Designing a minibinder against a Myb/SANT-like DNA-binding domain

A lone tryptophan sits among arginines in the target, a Myb/SANT-like DNA-binding domain-containing protein from Gammaproteobacteria. Nearby, the target's first helix offers a stretch of leucine, isoleucine and valine, and an 80-residue helical minibinder spans both surfaces. All structures and outcomes here are computed predictions, and real binding may differ.

The target sequence is: MEKKELERLEKHIADVIRQSGIKPLRESLNKTIFLLSFGGLKSMQKVFDEAFDEITEARKYRSWQRITDCLNENTPYNLTLLTVKTMYKRSKKKRGNNQTE

The starting binder sequence is: MEDLVELMKEMFPVKNEEIKETREDAVEMAKKIENGPYSLEEIIVMAKDMKEDGEELGLDTSKVDKKIEELYKELAKELQ

Modelled complex:
Amino acid sequence: MEKKELERLEKHIADVIRQSGIKPLRESLNKTIFLLSFGGLKSMQKVFDEAFDEITEARKYRSWQRITDCLNENTPYNLTLLTVKTMYKRSKKKRGNNQTE
Amino acid sequence: MEDLVELMKEMFPVKNEEIKETREDAVEMAKKIENGPYSLEEIIVMAKDMKEDGEELGLDTSKVDKKIEELYKELAKELQ
């Protein structure tokens, strides 16, 4: 496949993804990155609790490693994939445990 | 989108506990692709994520590379 055709296809993919409301990964995590960078007194678990919907949406299309790397590239943290998954699972469990059973 | 689950199992072999979380994630993503109403453009993005995850672990991505190339060719045909 020629380089020009590949570039056109990649632009098309990016445009379709954006027009469908799926943002680039960095933008899709704006709230999470802001809270990690400026949330001073907030625990990391609190950040994940507050950003849960944003992270959930990103996870629909992106791997946990891509999400983790994005957070590390844009904040002063050095999170591991396991830490990110653990805090997300705890946030998810809190939402489920609020249900009667 | 057959075979993507098997491609992930082949790229992430069950030998090392350190890749367990990444393997489980890749298999889960492949299942979502096979069962979900994802567009071809979305599938390409998701497959590239799984390829990059394999590259970071130093794993052989050659079969996934071929699959991604097939997806690009399919997309090019759809846009004609």

In the starting model, the binder's second helix lies against target R59 and W64. Its third helix runs from target H12 past Y61 to R62 and R66, and its fourth rests on the target's first helix. This design is the current lead until a variant improves on it. Every edit is made in the binder.

D25Q is predicted to bind far worse. Binder D25 forms a salt bridge with target R59, packs against S63 and W64, and accepts a hydrogen bond from the W64 backbone. Glutamine is longer and uncharged, and with it the model finds no reliable placement for the binder. Either the charge or the short reach of aspartate could be what matters.

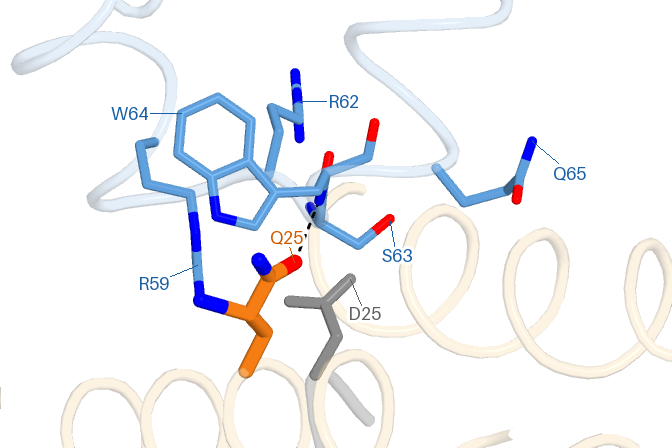
D25Q near target R59, S63 and W64, with the old side chain in gray, the new one in orange and target residues in blue. Only one of the repeated predictions is pictured each time, with dashes for its possible hydrogen bonds; a bond that most other predictions lack is treated as absent in the text.

With E42D+M46A+K48M+L79M, the modelled interaction gets much weaker. In the lead, binder E42 touches target I22 and Y61, M46 also lies on Y61, K48 pairs with target E10, and L79 rests on target H12. The variant has no dependable binding geometry. Less packing around Y61 and a missing salt bridge are plausible causes, but the four edits cannot be separated.

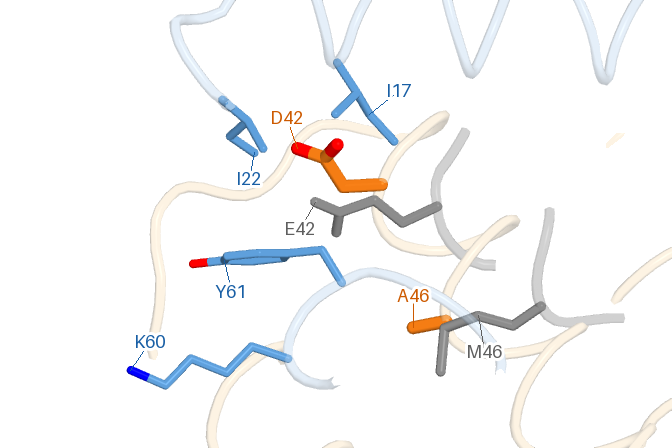
E42D and M46A beside target I17, I22 and Y61.

D49N is also predicted to be very harmful. Binder D49 packs between target R62 and R66, forms a salt bridge with R62 and hydrogen-bonds to the S63 backbone. Asparagine makes only a hydrogen bond to the target Y61 backbone, and binder E52 stops packing on R66. Since the two side chains are nearly the same shape, the result suggests that this spot between arginines needs a negative charge.

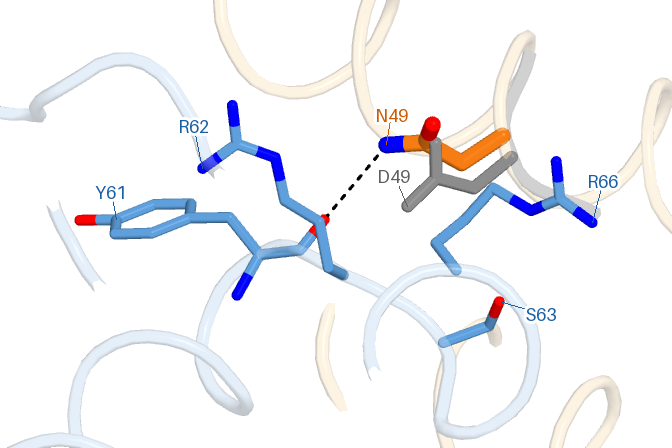
D49N with target Y61, R62, S63 and R66.

D25I underperforms badly in silico. Isoleucine packs against target R59 and K60, but can make neither the salt bridge nor the backbone hydrogen bond of aspartate. The binder shifts: its E28 loses target R59, its M29 leaves R62, and its E21 trades target L82 for a salt bridge with K92. The new contacts apparently cannot replace the original polar ones.

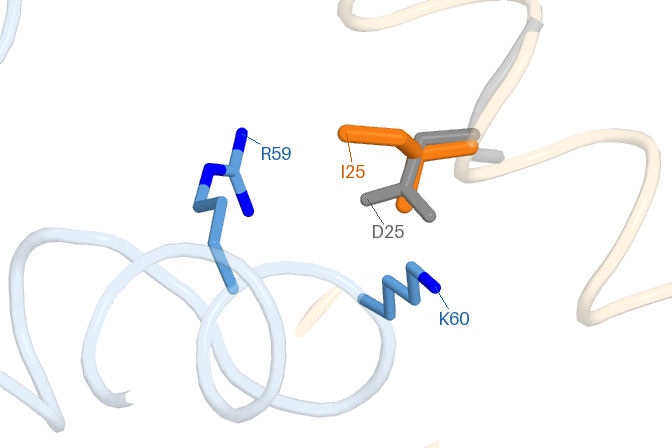
D25I near target R59 and K60, with the old binder laid onto the new pose.

The conservative edit D25N is predicted to bind far more weakly. Asparagine keeps the size of aspartate and can still accept a hydrogen bond, yet the model cannot settle on a bound arrangement. Extra length therefore cannot be the whole explanation at this position. All three replacements remove the charge facing target R59, the likeliest common cause.

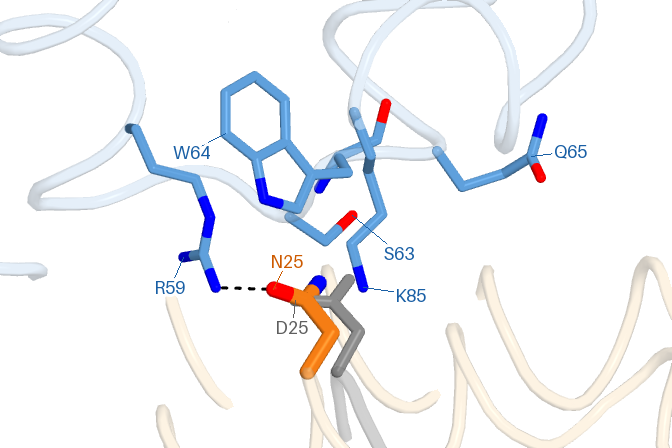
D25N among target R59, S63 and W64.

I44Q makes the modelled interaction much weaker. Binder I44 packs on target I13, while glutamine touches both I13 and I17, and binder E42 gains a hydrogen bond to target Y61. The added contacts do not explain the loss. One reasonable inference is that a polar amide gives up water when pressed against two isoleucines and receives no hydrogen bond in return.

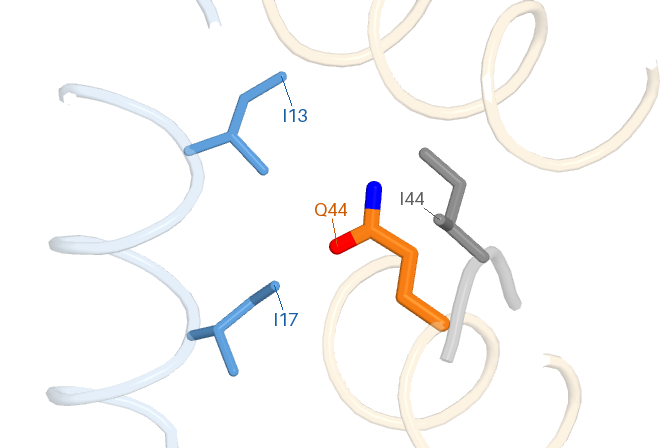
I44Q against target I13 and I17.

L79F is predicted to bind worse. Binder L79 rests on target H12, and phenylalanine keeps that contact while reaching L9 as well. Nothing in the contacts accounts for the decline, though a rigid ring may fit this end of the helix less comfortably than leucine.

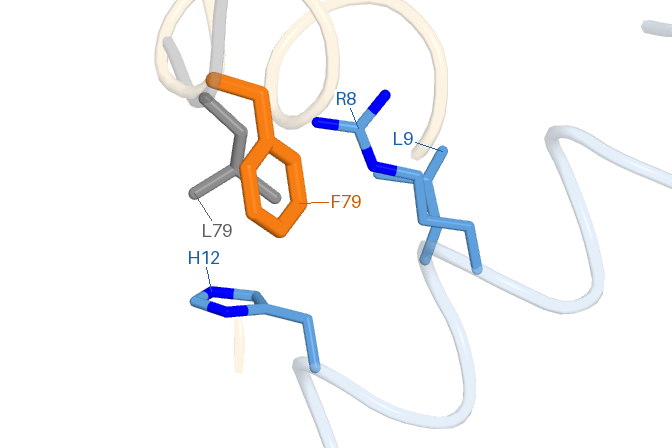
L79F beside target R8, L9 and H12.

E41N is predicted to be harmless, with no clear gain. Binder E41 hydrogen-bonds to target H12 and touches I13 and V16; asparagine instead touches I17 and hydrogen-bonds to S20. Nearby packing rearranges, with binder L79 gaining target V16 and binder I44 losing I13. The exchanges seem to balance, and the starting design remains the current lead.

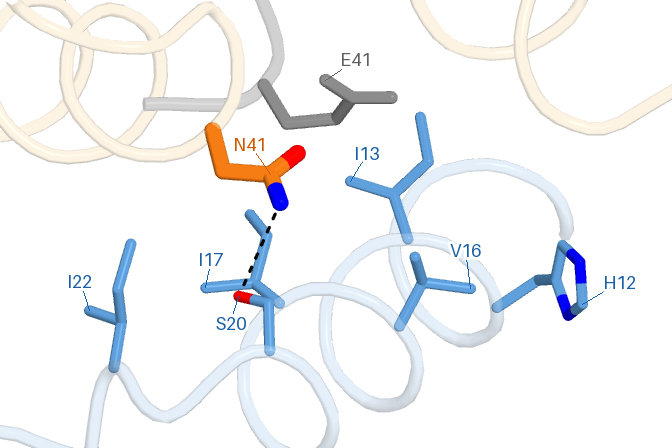
E41N with target H12, I13, V16, I17 and S20.

E42G is predicted to bind more tightly. Glutamate lies against target I22 and Y61, which glycine hardly reaches, and binder E41 also loses its contacts with target H12 and I13. Lost contacts do not explain a gain, but removing a carboxylate from a largely nonpolar patch may spare the cost of stripping away its water. This variant becomes the current lead.

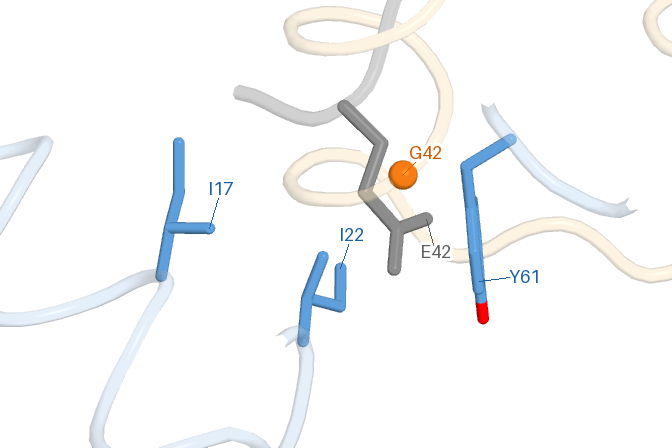
E42G near target I17, I22 and Y61.

D25N+A26G+D53N+Y72I is predicted to bind far worse. It neutralizes both binder D25 and binder D53, which hydrogen-bonds to target S63 and pairs with R66. It also removes the Y72 ring from target L6, L9, E10 and I13, and puts a flexible glycine at a helix position with no steady target contact. No convincing complex emerges. D25N was very damaging alone, so little can be concluded about the other edits.

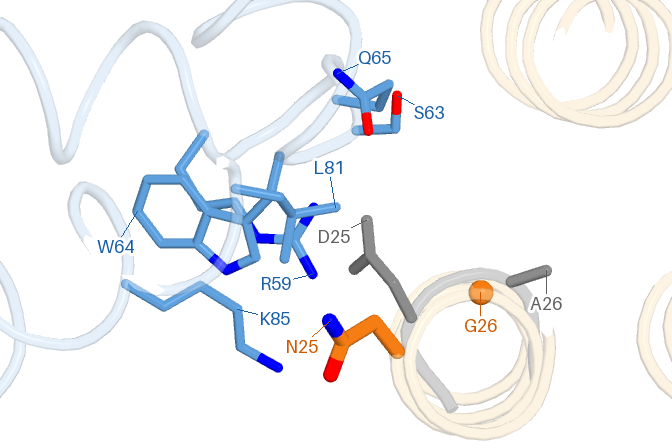
D25N and A26G near target R59, S63 and W64, with the variant laid onto the earlier design's pose.

K32F weakens the modelled interaction sharply. Binder K32 looks like a liability because its positive charge sits close to target R59, but it also hydrogen-bonds to that residue's backbone. Phenylalanine only grazes target R59 and K60. Despite gains elsewhere, including binder M29 packing on R59, the result suggests that the hydrogen bond is worth more than relief from the repulsion.

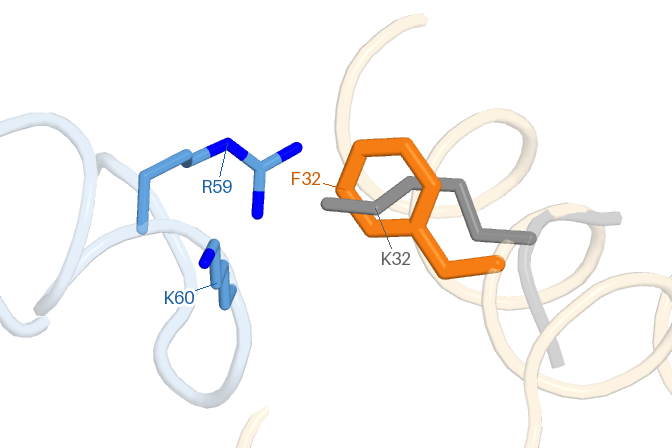
K32F next to target R59 and K60.

D25M+E52D+Y72F+K73D underperforms by a wide margin in silico. The edits take away the acid facing target R59, shorten the one paired with R66, remove the hydroxyl from the ring on the target's first helix, and reverse a charge beside target M1. The binder's position becomes uncertain. This fits the other losses of D25, although any of the four edits could contribute.

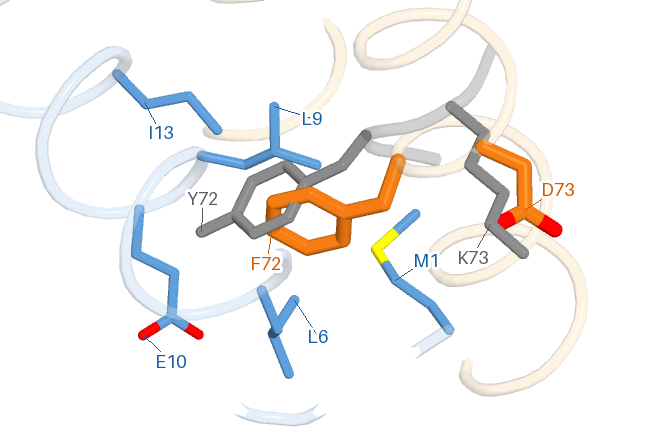
Y72F and K73D along target M1, L6, L9, E10 and I13.

With E56K, the modelled interaction gets stronger. Binder E56 forms a salt bridge with target R66 but lies near the like charge of target D69. Lysine reverses those relationships, pairing with D69 and sitting near R66, and it also packs on target Q65. Binder E52 and D53 already engage R66, so serving D69 is probably the better use of this position. The current lead now carries E42G+E56K.

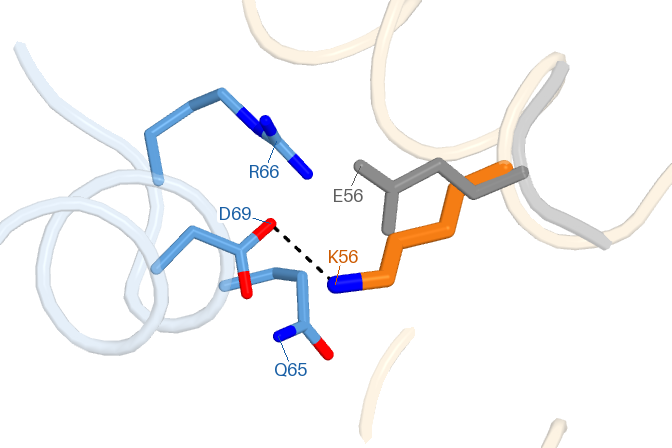
E56K with target Q65, R66 and D69.

M50F is predicted to be very harmful. Binder M50 makes no steady contact with the target, whereas phenylalanine reaches target S63. At the same time, binder D25 and M29 lose their packing on S63, and M29 loses R62. The ring appears to crowd a region that other side chains already fit well.

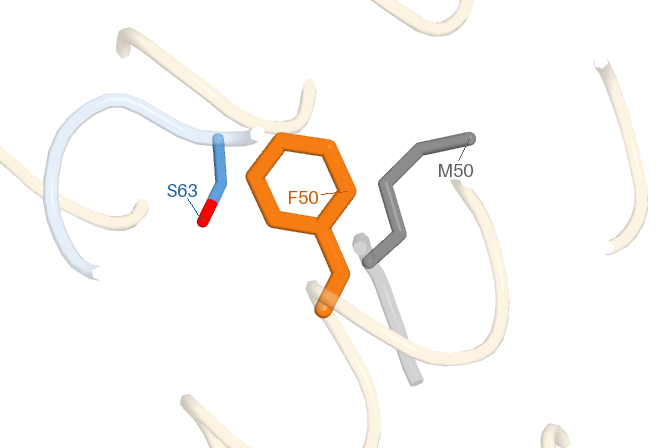
M50F beside target S63.

I44V is predicted to bind about as well as the current lead. By now binder I44 makes only glancing contact with target I13 and I17, and the smaller valine packs on I17. Set beside I44Q, this suggests that nonpolar character matters more here than exact size. The lead keeps its isoleucine.

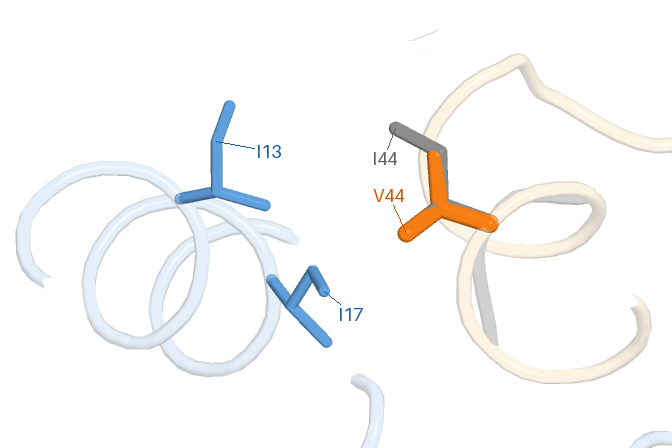
I44V against target I13 and I17.

L40P+G42N+D60K+Y72I is predicted to bind much more weakly. Binder positions 40 and 60 have no steady target contact before or after, while N42 restores packing on target I22 and Y61. Isoleucine at binder position 72 keeps only I13 of the four target residues that tyrosine covers, and binder V45 loses target R62. The smaller footprint and a proline that may disturb the third helix are both suspects, but neither is tested alone.

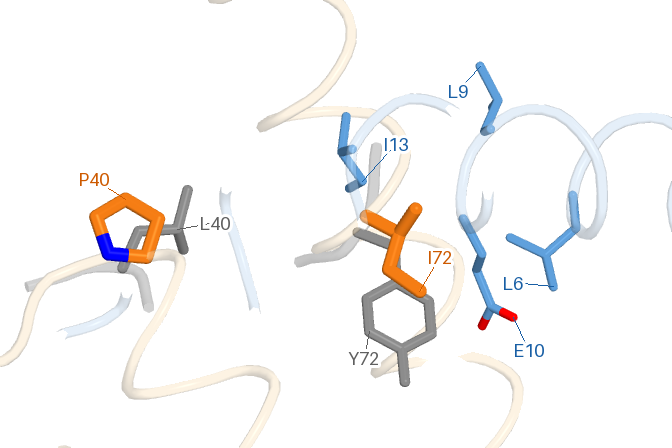
Y72I and L40P, shown with target L6, L9, E10 and I13.

For D25S+E28D+K56E+A76P, the modelled interaction again gets far weaker. The edits alter both binder acids paired with target R59 and undo the lysine that pairs with target D69. They also put proline into the fourth helix, where alanine touches target L9. The model yields no trustworthy complex, and the loss cannot be assigned to one edit.

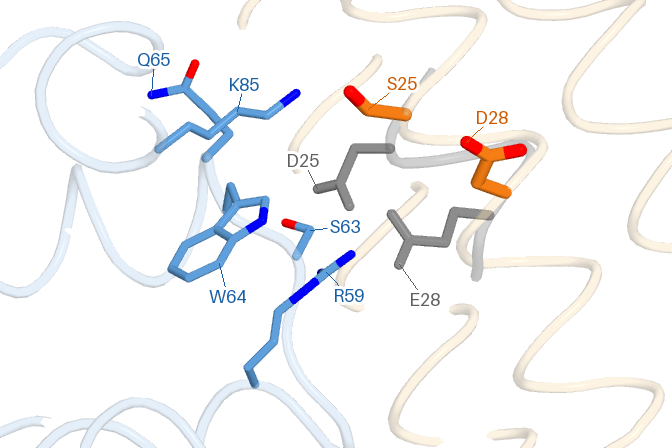
D25S and E28D near target R59, S63 and W64, with the variant laid onto the earlier design's pose.

G42H+A47L+L57Y+E69L outperforms the current lead in silico. Histidine packs on target I22 and Y61, filling the space left by glycine without restoring a negative charge. Binder L69 packs on target M1, which binder K73 leaves, while Y57 just brushes target Q65 and L47 has no steady target contact. Binder M29 gains target Y61 and Y38 loses it, and binder K56 no longer sits close to target R66. Better nonpolar packing may be responsible, but the credit belongs to the group, and all four edits are kept.

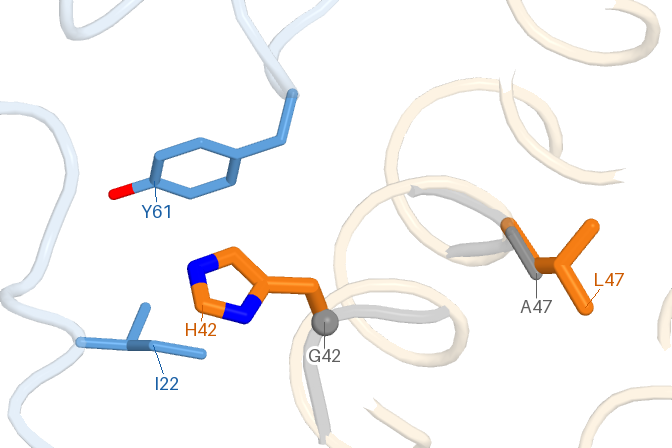
G42H and A47L, shown with target I22 and Y61.

This variant is the best design overall. It differs from the start by E42H+A47L+E56K+L57Y+E69L, has a confidently modelled interface, and is predicted to bind far better than the starting design.

Its sequence is: MEDLVELMKEMFPVKNEEIKETREDAVEMAKKIENGPYSLEHIIVMLKDMKEDGEKYGLDTSKVDKKILELYKELAKELQ

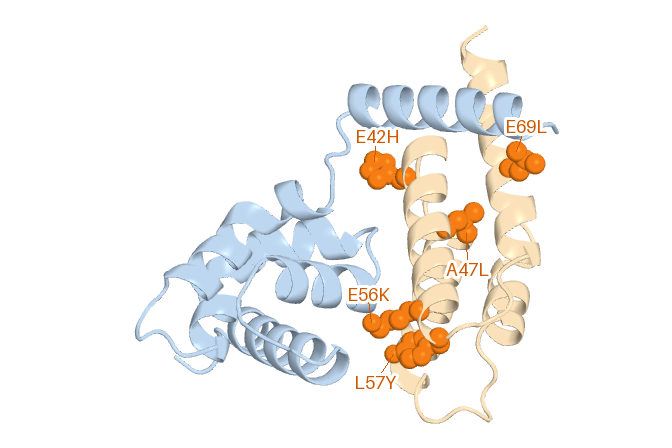
The whole final complex, with the target in pale blue, the binder in pale orange and the side chains that differ from the start as orange spheres.

The predictions favor a binder that meets the target's arginines with well-placed acids. The clearest needs are aspartate at binder position 25, pairing with target R59 and bonding to the W64 backbone, and aspartate at 49, pairing with target R62 and bonding to the S63 backbone. Even asparagine is a poor substitute at either. Binder E28, E52 and D53 add salt bridges, though none is tested alone. Lysine is favored at binder position 32, for the target R59 backbone, and at 56, opposite target D69.

On the nonpolar side, the models favor isoleucine or valine at binder position 44, with V45 and M46 covering target Y61 and Y72, L75 and L79 lying along the target's first helix. At binder position 42, glycine does better than glutamate, and histidine features in the best design. The predictions argue against neutralizing D25 or D49, placing a polar amide at 44, and introducing phenylalanine at 32, 50 or 79. On this target, an added contact is a poor guide by itself, and matching the local charge and polarity appears to matter more.